Designing a helical minibinder against D-ribose pyranase

The site on this Paenibacillaceae D-ribose pyranase mixes oily and charged side chains across several helices and a loop. A binder has to cover the hydrocarbon without stranding charges away from water or a partner. All structures and binding effects described here are computed, not measured.

Target sequence: MKRTGILHKELGACLAGIGHYDQLTLVSCLYGIPKEATVIDLALVRGMPKMKAVLEAIHNEIHIEKLTIASEMKIHHEELYRYIDEIFTDTSIEAVPNDSLKQTAALSKCFIRTGENVIFSNIIIQAGYSV

Starting binder, 72 residues: GFDFSYYFYLFLELAQRYRRLQERLEEGPNEEDREELETLQAELEQIAAQIEQAAERRAARYRERRRSRRGG

Backbone model:
């Protein structure tokens, strides 16, 4: 793929630097990201890109060993919940209360902000090694 | 098939241009910049739709594979 811009380079550097046991968090535009955190801001226009698209892009780039999602997602963002359940059949999926998710997300190597505007849509990704 | 990665990163490139145009328009009106912003908005919406459709096609393929494994 031909490199096309600085945001592509920043996202690529983040994903290439993720090792086993490292985590990154995809967040909605509503999320309060920690002040000192590394942020890749993809939120261009309200609603774009959506969480599903960003998750798919990352899934194409790295091996995902575990996803952590809010237990509230099943009710409050049923479409995203179903997508995750359908795609990640060989992945460990943990659902935790949103407050617990926020505490764990604070440990992330980087945050990727999406244009997603639905509450309880944030996703913690733990990478596995590629063979 | 559909080159998801190509269109995803094209989306990001156009998104950065869109944001830069918005910043310029905040500094002062410019008709050419406003017209380009509207064009980019339409292009971004089309590419985003294609990306979403590709993600749904992948989900559909996973559903098909699961039925085949469980089917008897």
């Amino acid at each position: 793929m031909k490199r096309t811009g600085i945001l592509h380079k920043e996202l690529g550097a983040c994903l290439a630097g993720i090792g086993h046991y490292d985590q990154l968090t995809l967040v909605s535009c509503l999320y309060g990201i920690p002040k000192e955190a590394t942020v890749i801001d993809l939120a261009l226009v309200r609603g774009m890109p959506k969480m599903k698209a960003v998750l798919e892009a990352i899934h194409n780039e790295i091996h995902i060993e575990k996803l952590t999602i809010a237990s509230e997602m099943k009710i409050h963002h049923e479409e995203l919940y179903r997508y995750i359940d359908e795609i990640f059949t060989d992945t460990s999926i943990e659902a935790v209360p949103n407050d617990s998710l926020k505490q764990t997300a604070a440990l992330s190597k980087c945050f990727i902000r999406t244009g997603e505007n639905v509450i309880f849509s944030n996703i913690i990704i733990q990478a596995g090694y590629s063979v | 098939g559909f080159d998801f990665s190509y269109y995803f990163y094209l989306f990001l490139e156009l998104a950065q241009r869109y944001r830069r145009l918005q910043e310029r328009l905040e500094e002062g009106p410019n008709e050419e910049d406003r017209e380009e912003l509207e064009t980019l908005q339409a292009e971004l919406e089309q590419i985003a739709a294609q990306i979403e459709q590709a993600a749904e096609r992948r989900a559909a393929r996973y559903r098909e594979r699961r039925r085949s494994r469980r089917g008897g």

The binder lays two helices across the site. Each step mutates the incumbent, the best design so far, and is judged against it. Mutations always refer to the binder.

1. Ala15Tyr + Ala48Arg + Arg58Lys + Ala59Arg ranks far worse, with no reliable pose. The alanines at 15, 48 and 59 sit against target Leu44, Met48 and the Tyr83/Ile87 pair, respectively, while binder Arg58 forms a salt bridge with target Glu56. Putting three large side chains into close contacts at once may crowd the interface, but no single mutation can be blamed.

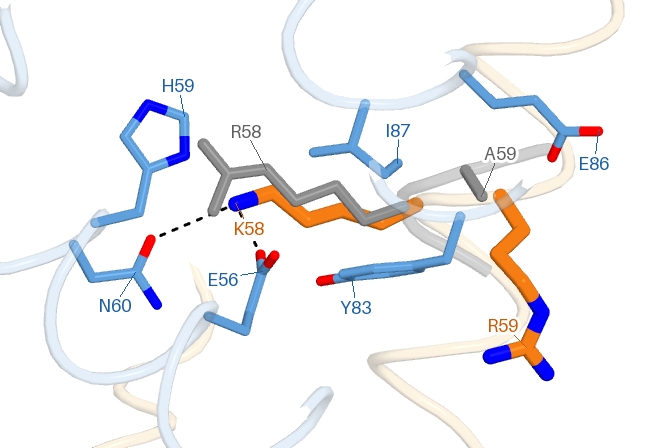
Arg58Lys and Ala59Arg near target Glu56, Asn60, Tyr83 and Ile87, with old side chains gray, new ones orange and target residues blue. Only one of the repeated predictions is pictured each time, with dashes for its possible hydrogen bonds; the text follows the consensus of the predictions, so the two can differ.

2. Phe4Leu + Gln41Lys + Ala59Ile is expected to help and becomes the incumbent. In helix 1, Leu4 keeps target Glu56 and Ala57 but lets go of Ala53. In helix 2, Ile59 trades target Ile87 for Lys52 and Glu56 while keeping Tyr83, and Lys41 stays peripheral. The pose shifts, giving up some hydrophobic contacts but letting binder Gly1 and Ser5 hydrogen-bond to target Asn60, and Ser5 also to Glu61. The gain may belong to this reseating as a whole.

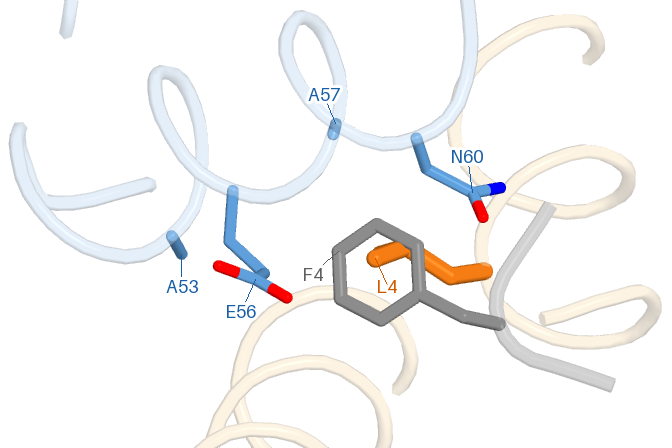
Phe4Leu beside target Ala53, Glu56, Ala57 and Asn60.

3. With Gly1Ser + Ile51Phe, predicted affinity increases, and both are carried forward. Ser1 keeps the backbone hydrogen bond to target Asn60. Ile51, in helix 2, only grazes target Pro49 and Ala53, whereas the phenyl ring rests on both and reaches Val54 and Ala57. Filling this nonpolar patch is the likelier explanation, though the mutations are not separated.

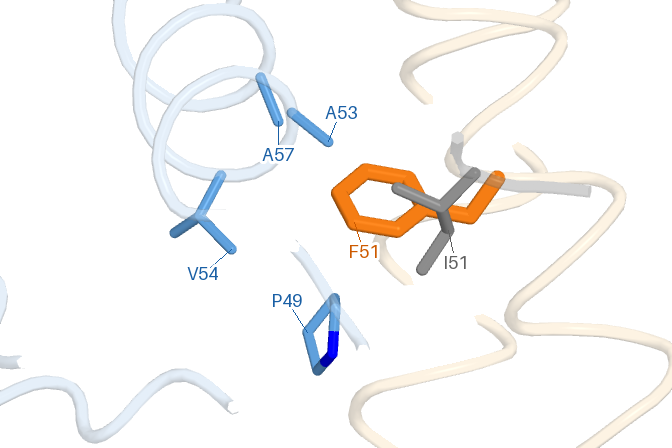
Ile51Phe among target Pro49, Ala53, Val54 and Ala57.

4. Leu4Ala + Arg66Ala is expected to be a much weaker binder. Leu4 lies against target Glu56, Ala57 and Asn60, and Arg66, late in helix 2, hydrogen-bonds to the backbone of target Glu86. Neither alanine holds a steady contact, presumably because a methyl group is too short to reach.

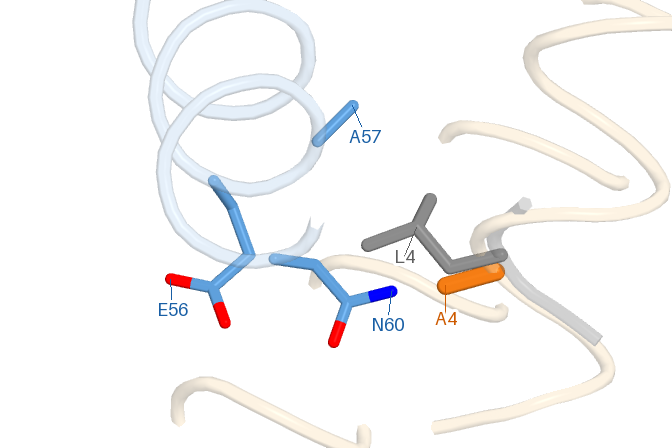
Leu4Ala with target Glu56, Ala57 and Asn60.

5. Predicted affinity decreases sharply with Ala55Glu + Arg58Lys, and the binder finds no dependable pose. Binder Ala55 sits against target Ala53 and Glu56, so a glutamate plausibly brings both crowding and like-charge repulsion. Lys58 keeps the charge with which arginine pairs to target Glu56, and its share of the loss is unknown.

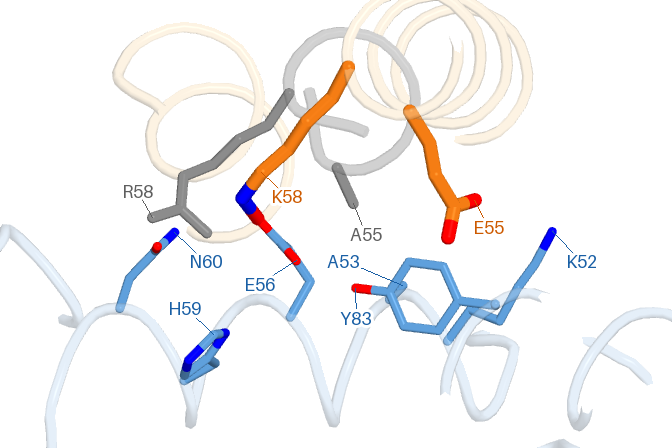
Arg58Lys and Ala55Glu near target Lys52, Ala53, Glu56 and Asn60.

6. Tyr9Ser + Gln16Gly + Glu56Asp + Arg58Ser ranks better and takes over as the incumbent. In helix 1, position 9 exchanges target His8, Leu11 and Glu61 for Leu7, and Gly16 drops a hydrogen bond to target Glu10. In helix 2, Asp56 loses the salt bridge to target Lys52, and Ser58 replaces the one to target Glu56 with a hydrogen bond. These contacts, mostly losses, do not explain the gain, but they suggest that those salt bridges are dispensable.

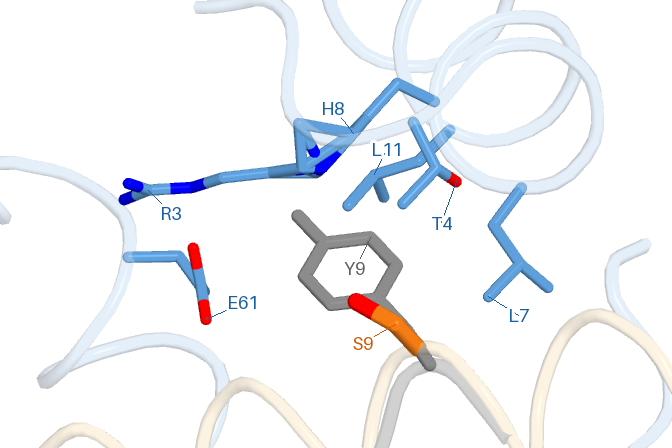
Tyr9Ser near target Leu7, His8, Leu11 and Glu61.

7. Ser5Pro + Arg19Gln + Glu23Ala, all in helix 1, is expected to hurt. Pro5 cannot make serine's hydrogen bonds to target Asn60 and Glu61, and binder Ser1 and Leu4 also lose Asn60. Gln19 gives up the salt bridge to target Asp41 and the backbone bonds to Asp41 and Ala43, bonding instead to the Val39 backbone. Position 23 has no lasting contact either way. Proline, lacking an amide hydrogen, may distort the start of the helix.

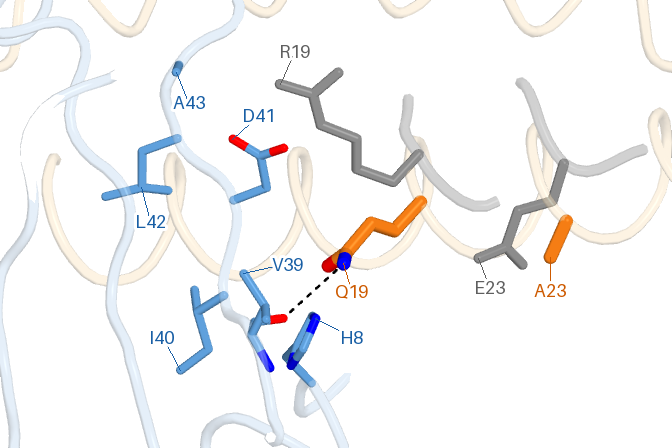
Arg19Gln and Glu23Ala near target Val39, Asp41 and Ala43.

8. Leu4Ser + Phe11Met + Ile59Asn + Tyr62Trp ranks far worse and cannot be placed with confidence. All four positions touch the target: Leu4 around Ala57, Phe11 at Leu42, Leu44 and Pro49, Ile59 at Lys52, Glu56 and Tyr83, and Tyr62 at Ile87. Turning the aliphatic residues at 4 and 59 polar is a reasonable suspect, though the other mutations may contribute.

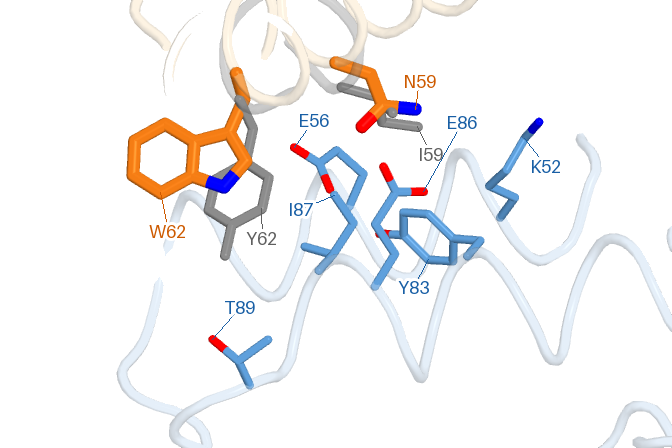
Ile59Asn and Tyr62Trp laid onto the incumbent's pose, near target Lys52, Glu56, Tyr83 and Ile87.

9. Ala15Leu + Arg19Gln leaves predicted affinity about the same, so the incumbent stays. Leu15 reaches target Leu7 and Leu42, where alanine hardly makes contact. Gln19 loses the salt bridge to target Asp41 but bonds to its backbone. Either the effects cancel or both are small, which points tentatively toward proline as the trouble in step 7.

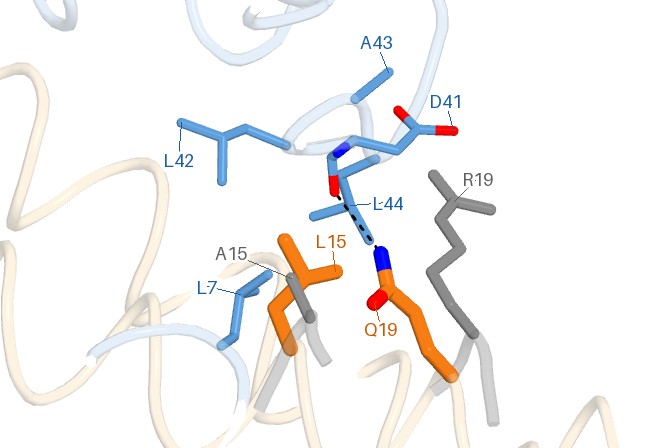
Arg19Gln and Ala15Leu with target Leu7, Asp41, Leu42 and Ala43.

10. Ser1Thr + Phe8Tyr + Glu45Gln + Arg63Trp is expected to hurt badly, leaving no credible pose. Phe8, in helix 1, nestles against target Ala57, Ile58 and Glu61, where an added hydroxyl may lack room or a partner. Trp63 cannot reproduce arginine's salt bridge to target Glu86. The other mutations look milder, since Ser1 binds through its backbone and Glu45 only skims the target.

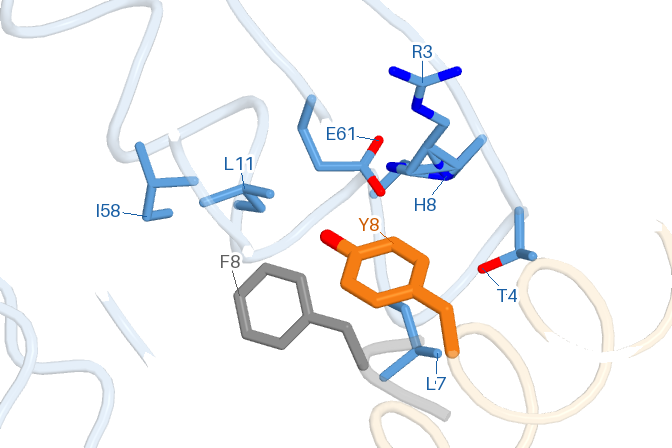
Phe8Tyr laid onto the incumbent's pose, near target Leu7, His8, Leu11, Ile58 and Glu61.

11. Phe8Tyr + Phe11Arg + Glu13Tyr + Arg66Asn also ranks far worse, with its placement uncertain. Tyr8 recurs, and Arg11 puts a charge where phenylalanine covers target Leu42, Leu44 and Pro49, which is probably costly. The contacts of binder Glu13 with target Leu7 and of binder Arg66 with the target Glu86 backbone are at stake too, so Tyr8 is not isolated.

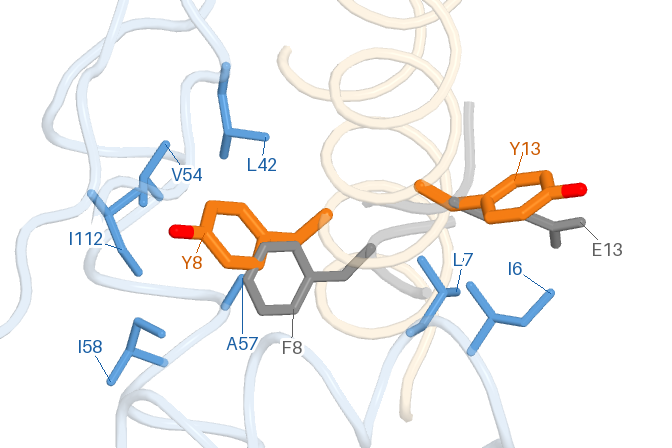
Glu13Tyr and Phe8Tyr laid onto the incumbent's pose, near target Leu7, Leu42, Ala57 and Ile58.

12. Phe2Ala + Ser5Ala + Gly72Gln ranks about level and is not kept. Binder positions 2 and 72 have no stable contact before or after. Ala5 forfeits the hydrogen bonds to target Asn60 and Glu61 at little apparent cost, so their loss alone is unlikely to explain step 7.

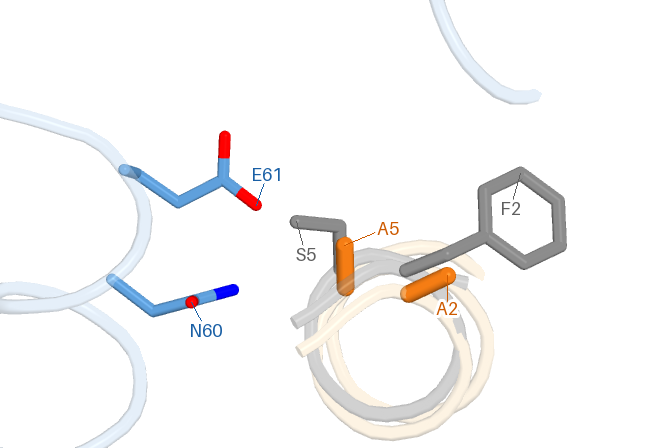
Ser5Ala and Phe2Ala with target Asn60 and Glu61.

13. Glu27Arg + Glu45Lys is expected to make little difference, and the incumbent stands. Position 27, in helix 1, stays clear of the target. In helix 2, Lys45 leans on target Val45, which glutamate merely brushes. Neither position forms a salt bridge with the target, which may be why reversing the charges is tolerated.

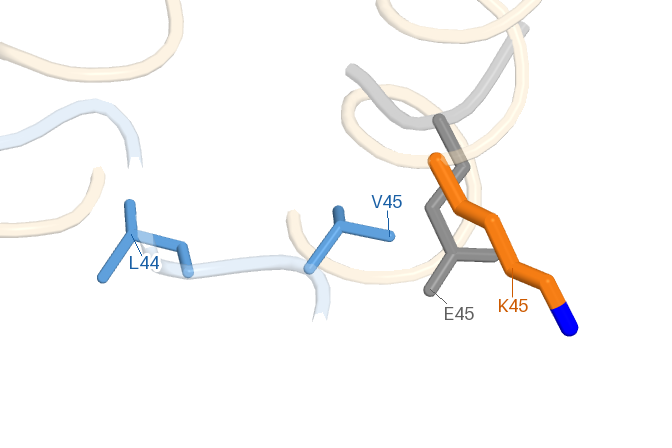
Glu45Lys beside target Leu44 and Val45.

14. Ala48Leu + Glu52Leu is expected to be a far weaker binder, and no pose is trustworthy. Both positions face the target's loop from helix 2. Ala48 touches target Met48, while Glu52 lies on target Pro49 and hydrogen-bonds to the Lys50 backbone. Leucine may be too bulky at the first position, and its side chain cannot hydrogen-bond at the second.

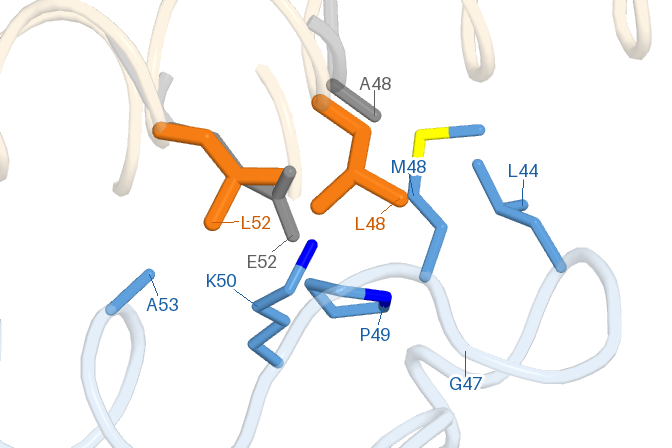
Glu52Leu and Ala48Leu laid onto the incumbent's pose, near target Met48, Pro49 and Lys50.

15. Predicted affinity decreases with Glu13Asp + Glu52Asp + Arg66Leu. Asp13 loses target Leu7, and Asp52 keeps the bond to the target Lys50 backbone but leaves Pro49. Leu66 cannot bond to the backbone of target Glu86. Binder Asp56 gains a salt bridge to target Lys52, but apparently not enough to offset these scattered losses.

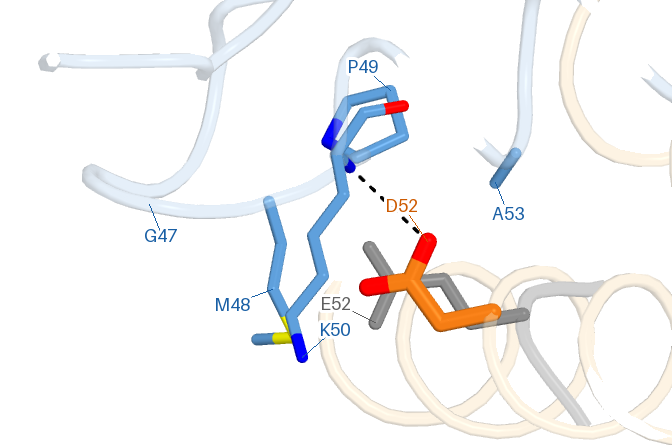
Glu52Asp near target Met48, Pro49, Lys50 and Ala53.

16. Phe8Gln + Lys41Leu + Arg63Lys ranks far worse, with no settled pose. Lys41 is only at the fringe of target Leu44 and Val45, and Lys63 retains the charge that pairs with target Glu86. Suspicion therefore falls on Gln8, a polar amide replacing the ring against target Ala57 and Ile58, although it is not tested alone.

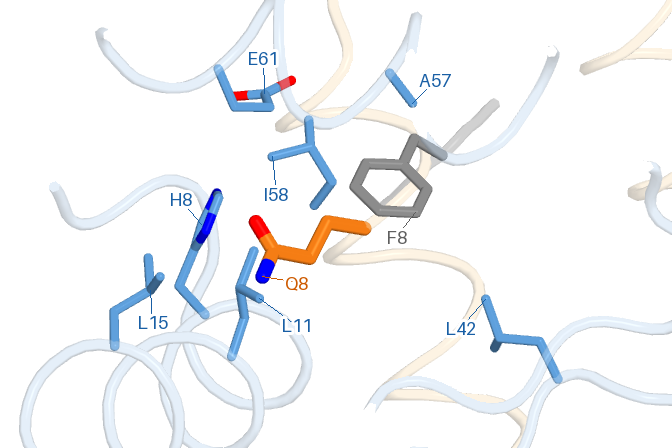
Phe8Gln laid onto the incumbent's pose, near target Leu11, Ala57, Ile58 and Glu61.

17. Glu13Lys + Ala15Ser + Glu52Tyr is expected to be a weaker binder. Lys13 loses target Leu7, and Ser15, like alanine, makes only glancing contact. Tyr52 keeps the bond to the target Lys50 backbone and spreads over Pro49, Lys50 and Ala53. However, binder Phe8, Phe11 and Phe51 lose target Ile58, Leu42 and Pro49, respectively. Phe8 and Phe11 find other partners, but the rearranged rings may fit less well.

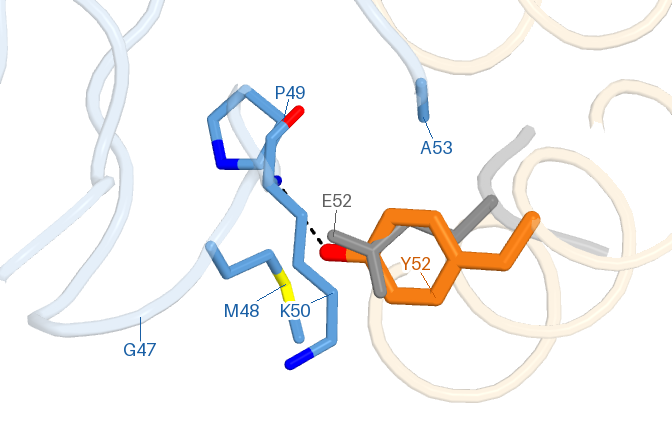
Glu52Tyr near target Pro49, Lys50 and Ala53.

18. With Ser9Thr + Ala15Leu + Ala48Phe + Ile59Glu, predicted affinity falls steeply. Thr9 moves from target Leu7 to His8, and Leu15 repeats the contacts tolerated in step 9. Phe48 extends from target Met48 onto Pro49, while binder Phe51 loses target Pro49 and Val54, as though the rings compete. Glu59 gains a salt bridge to target Lys52, but brings a charge against Tyr83 and Ile87, which may be a poor trade.

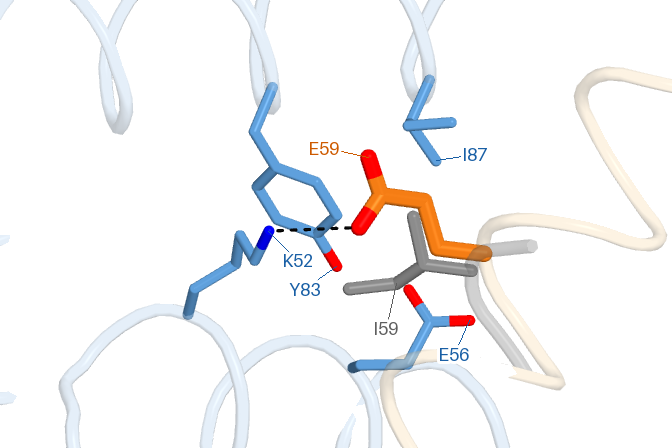
Ile59Glu among target Lys52, Glu56, Tyr83 and Ile87.

19. Phe11Leu + Ala49Met leaves predicted affinity essentially unchanged and is not adopted. Leu11 keeps target Leu42 and Pro49 but loses Leu44, and Met49, in helix 2, makes fuller contact with target Met48 than alanine does. Position 11 seems to need hydrophobicity more than an aromatic ring, although Met49 could be masking a loss.

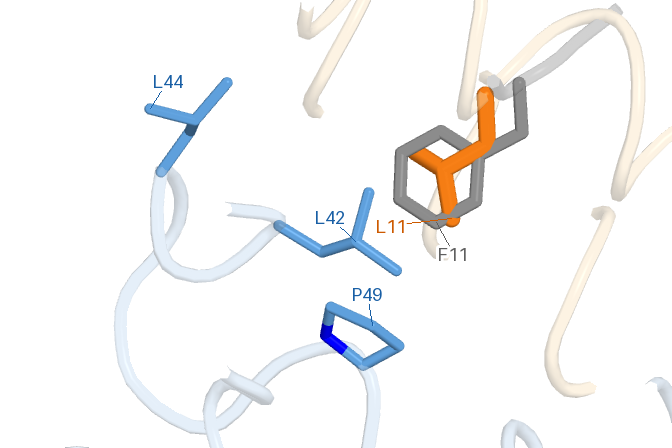
Phe11Leu with target Leu42, Leu44 and Pro49.

The best design is the one from step 6, which carries Gly1Ser + Phe4Leu + Tyr9Ser + Gln16Gly + Gln41Lys + Ile51Phe + Glu56Asp + Arg58Ser + Ala59Ile. It ranks far better than the start, and its interface is predicted with confidence.

Final sequence: SFDLSYYFSLFLELAGRYRRLQERLEEGPNEEDREELETLKAELEQIAAQFEQAADRSIARYRERRRSRRGG

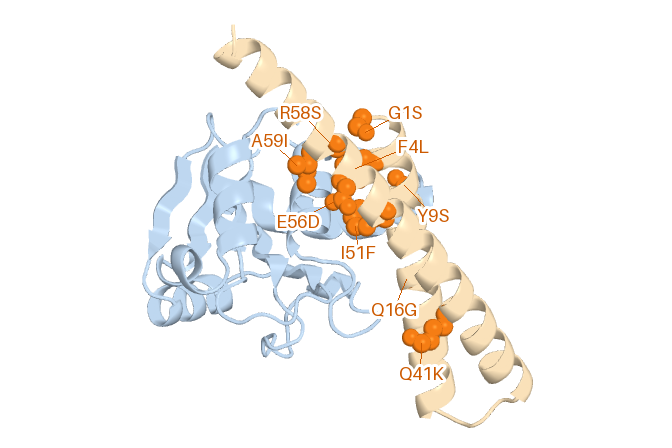
The final complex, with the target pale blue, the binder pale orange and side chains that differ from the start shown as orange spheres.

The predictions favor a hydrophobic center, with the caveat that every mutation is tested in company. Binder Phe51 covers target Pro49, Ala53, Val54 and Ala57, with binder Phe8 against target Ala57 and Ile58. Phenylalanine or leucine at binder position 11 covers target Leu42 and Pro49. Binder Leu4 and Ile59 supply aliphatic bulk near target Ala57 and Tyr83, respectively, while positions 48 and 55 fare best as alanine.

Around that center, the predictions favor keeping binder Glu13 by target Leu7, binder Glu52 at the target Lys50 backbone, and binder Tyr62, Arg63 and Arg66 along target Glu86 and Ile87. Serine suffices at binder positions 9 and 58. They disfavor polar or charged replacements at the hydrophobic positions, a short side chain at 4, proline at 5 and added bulk at 48 or 55. A new salt bridge is not expected to make up for disturbed packing.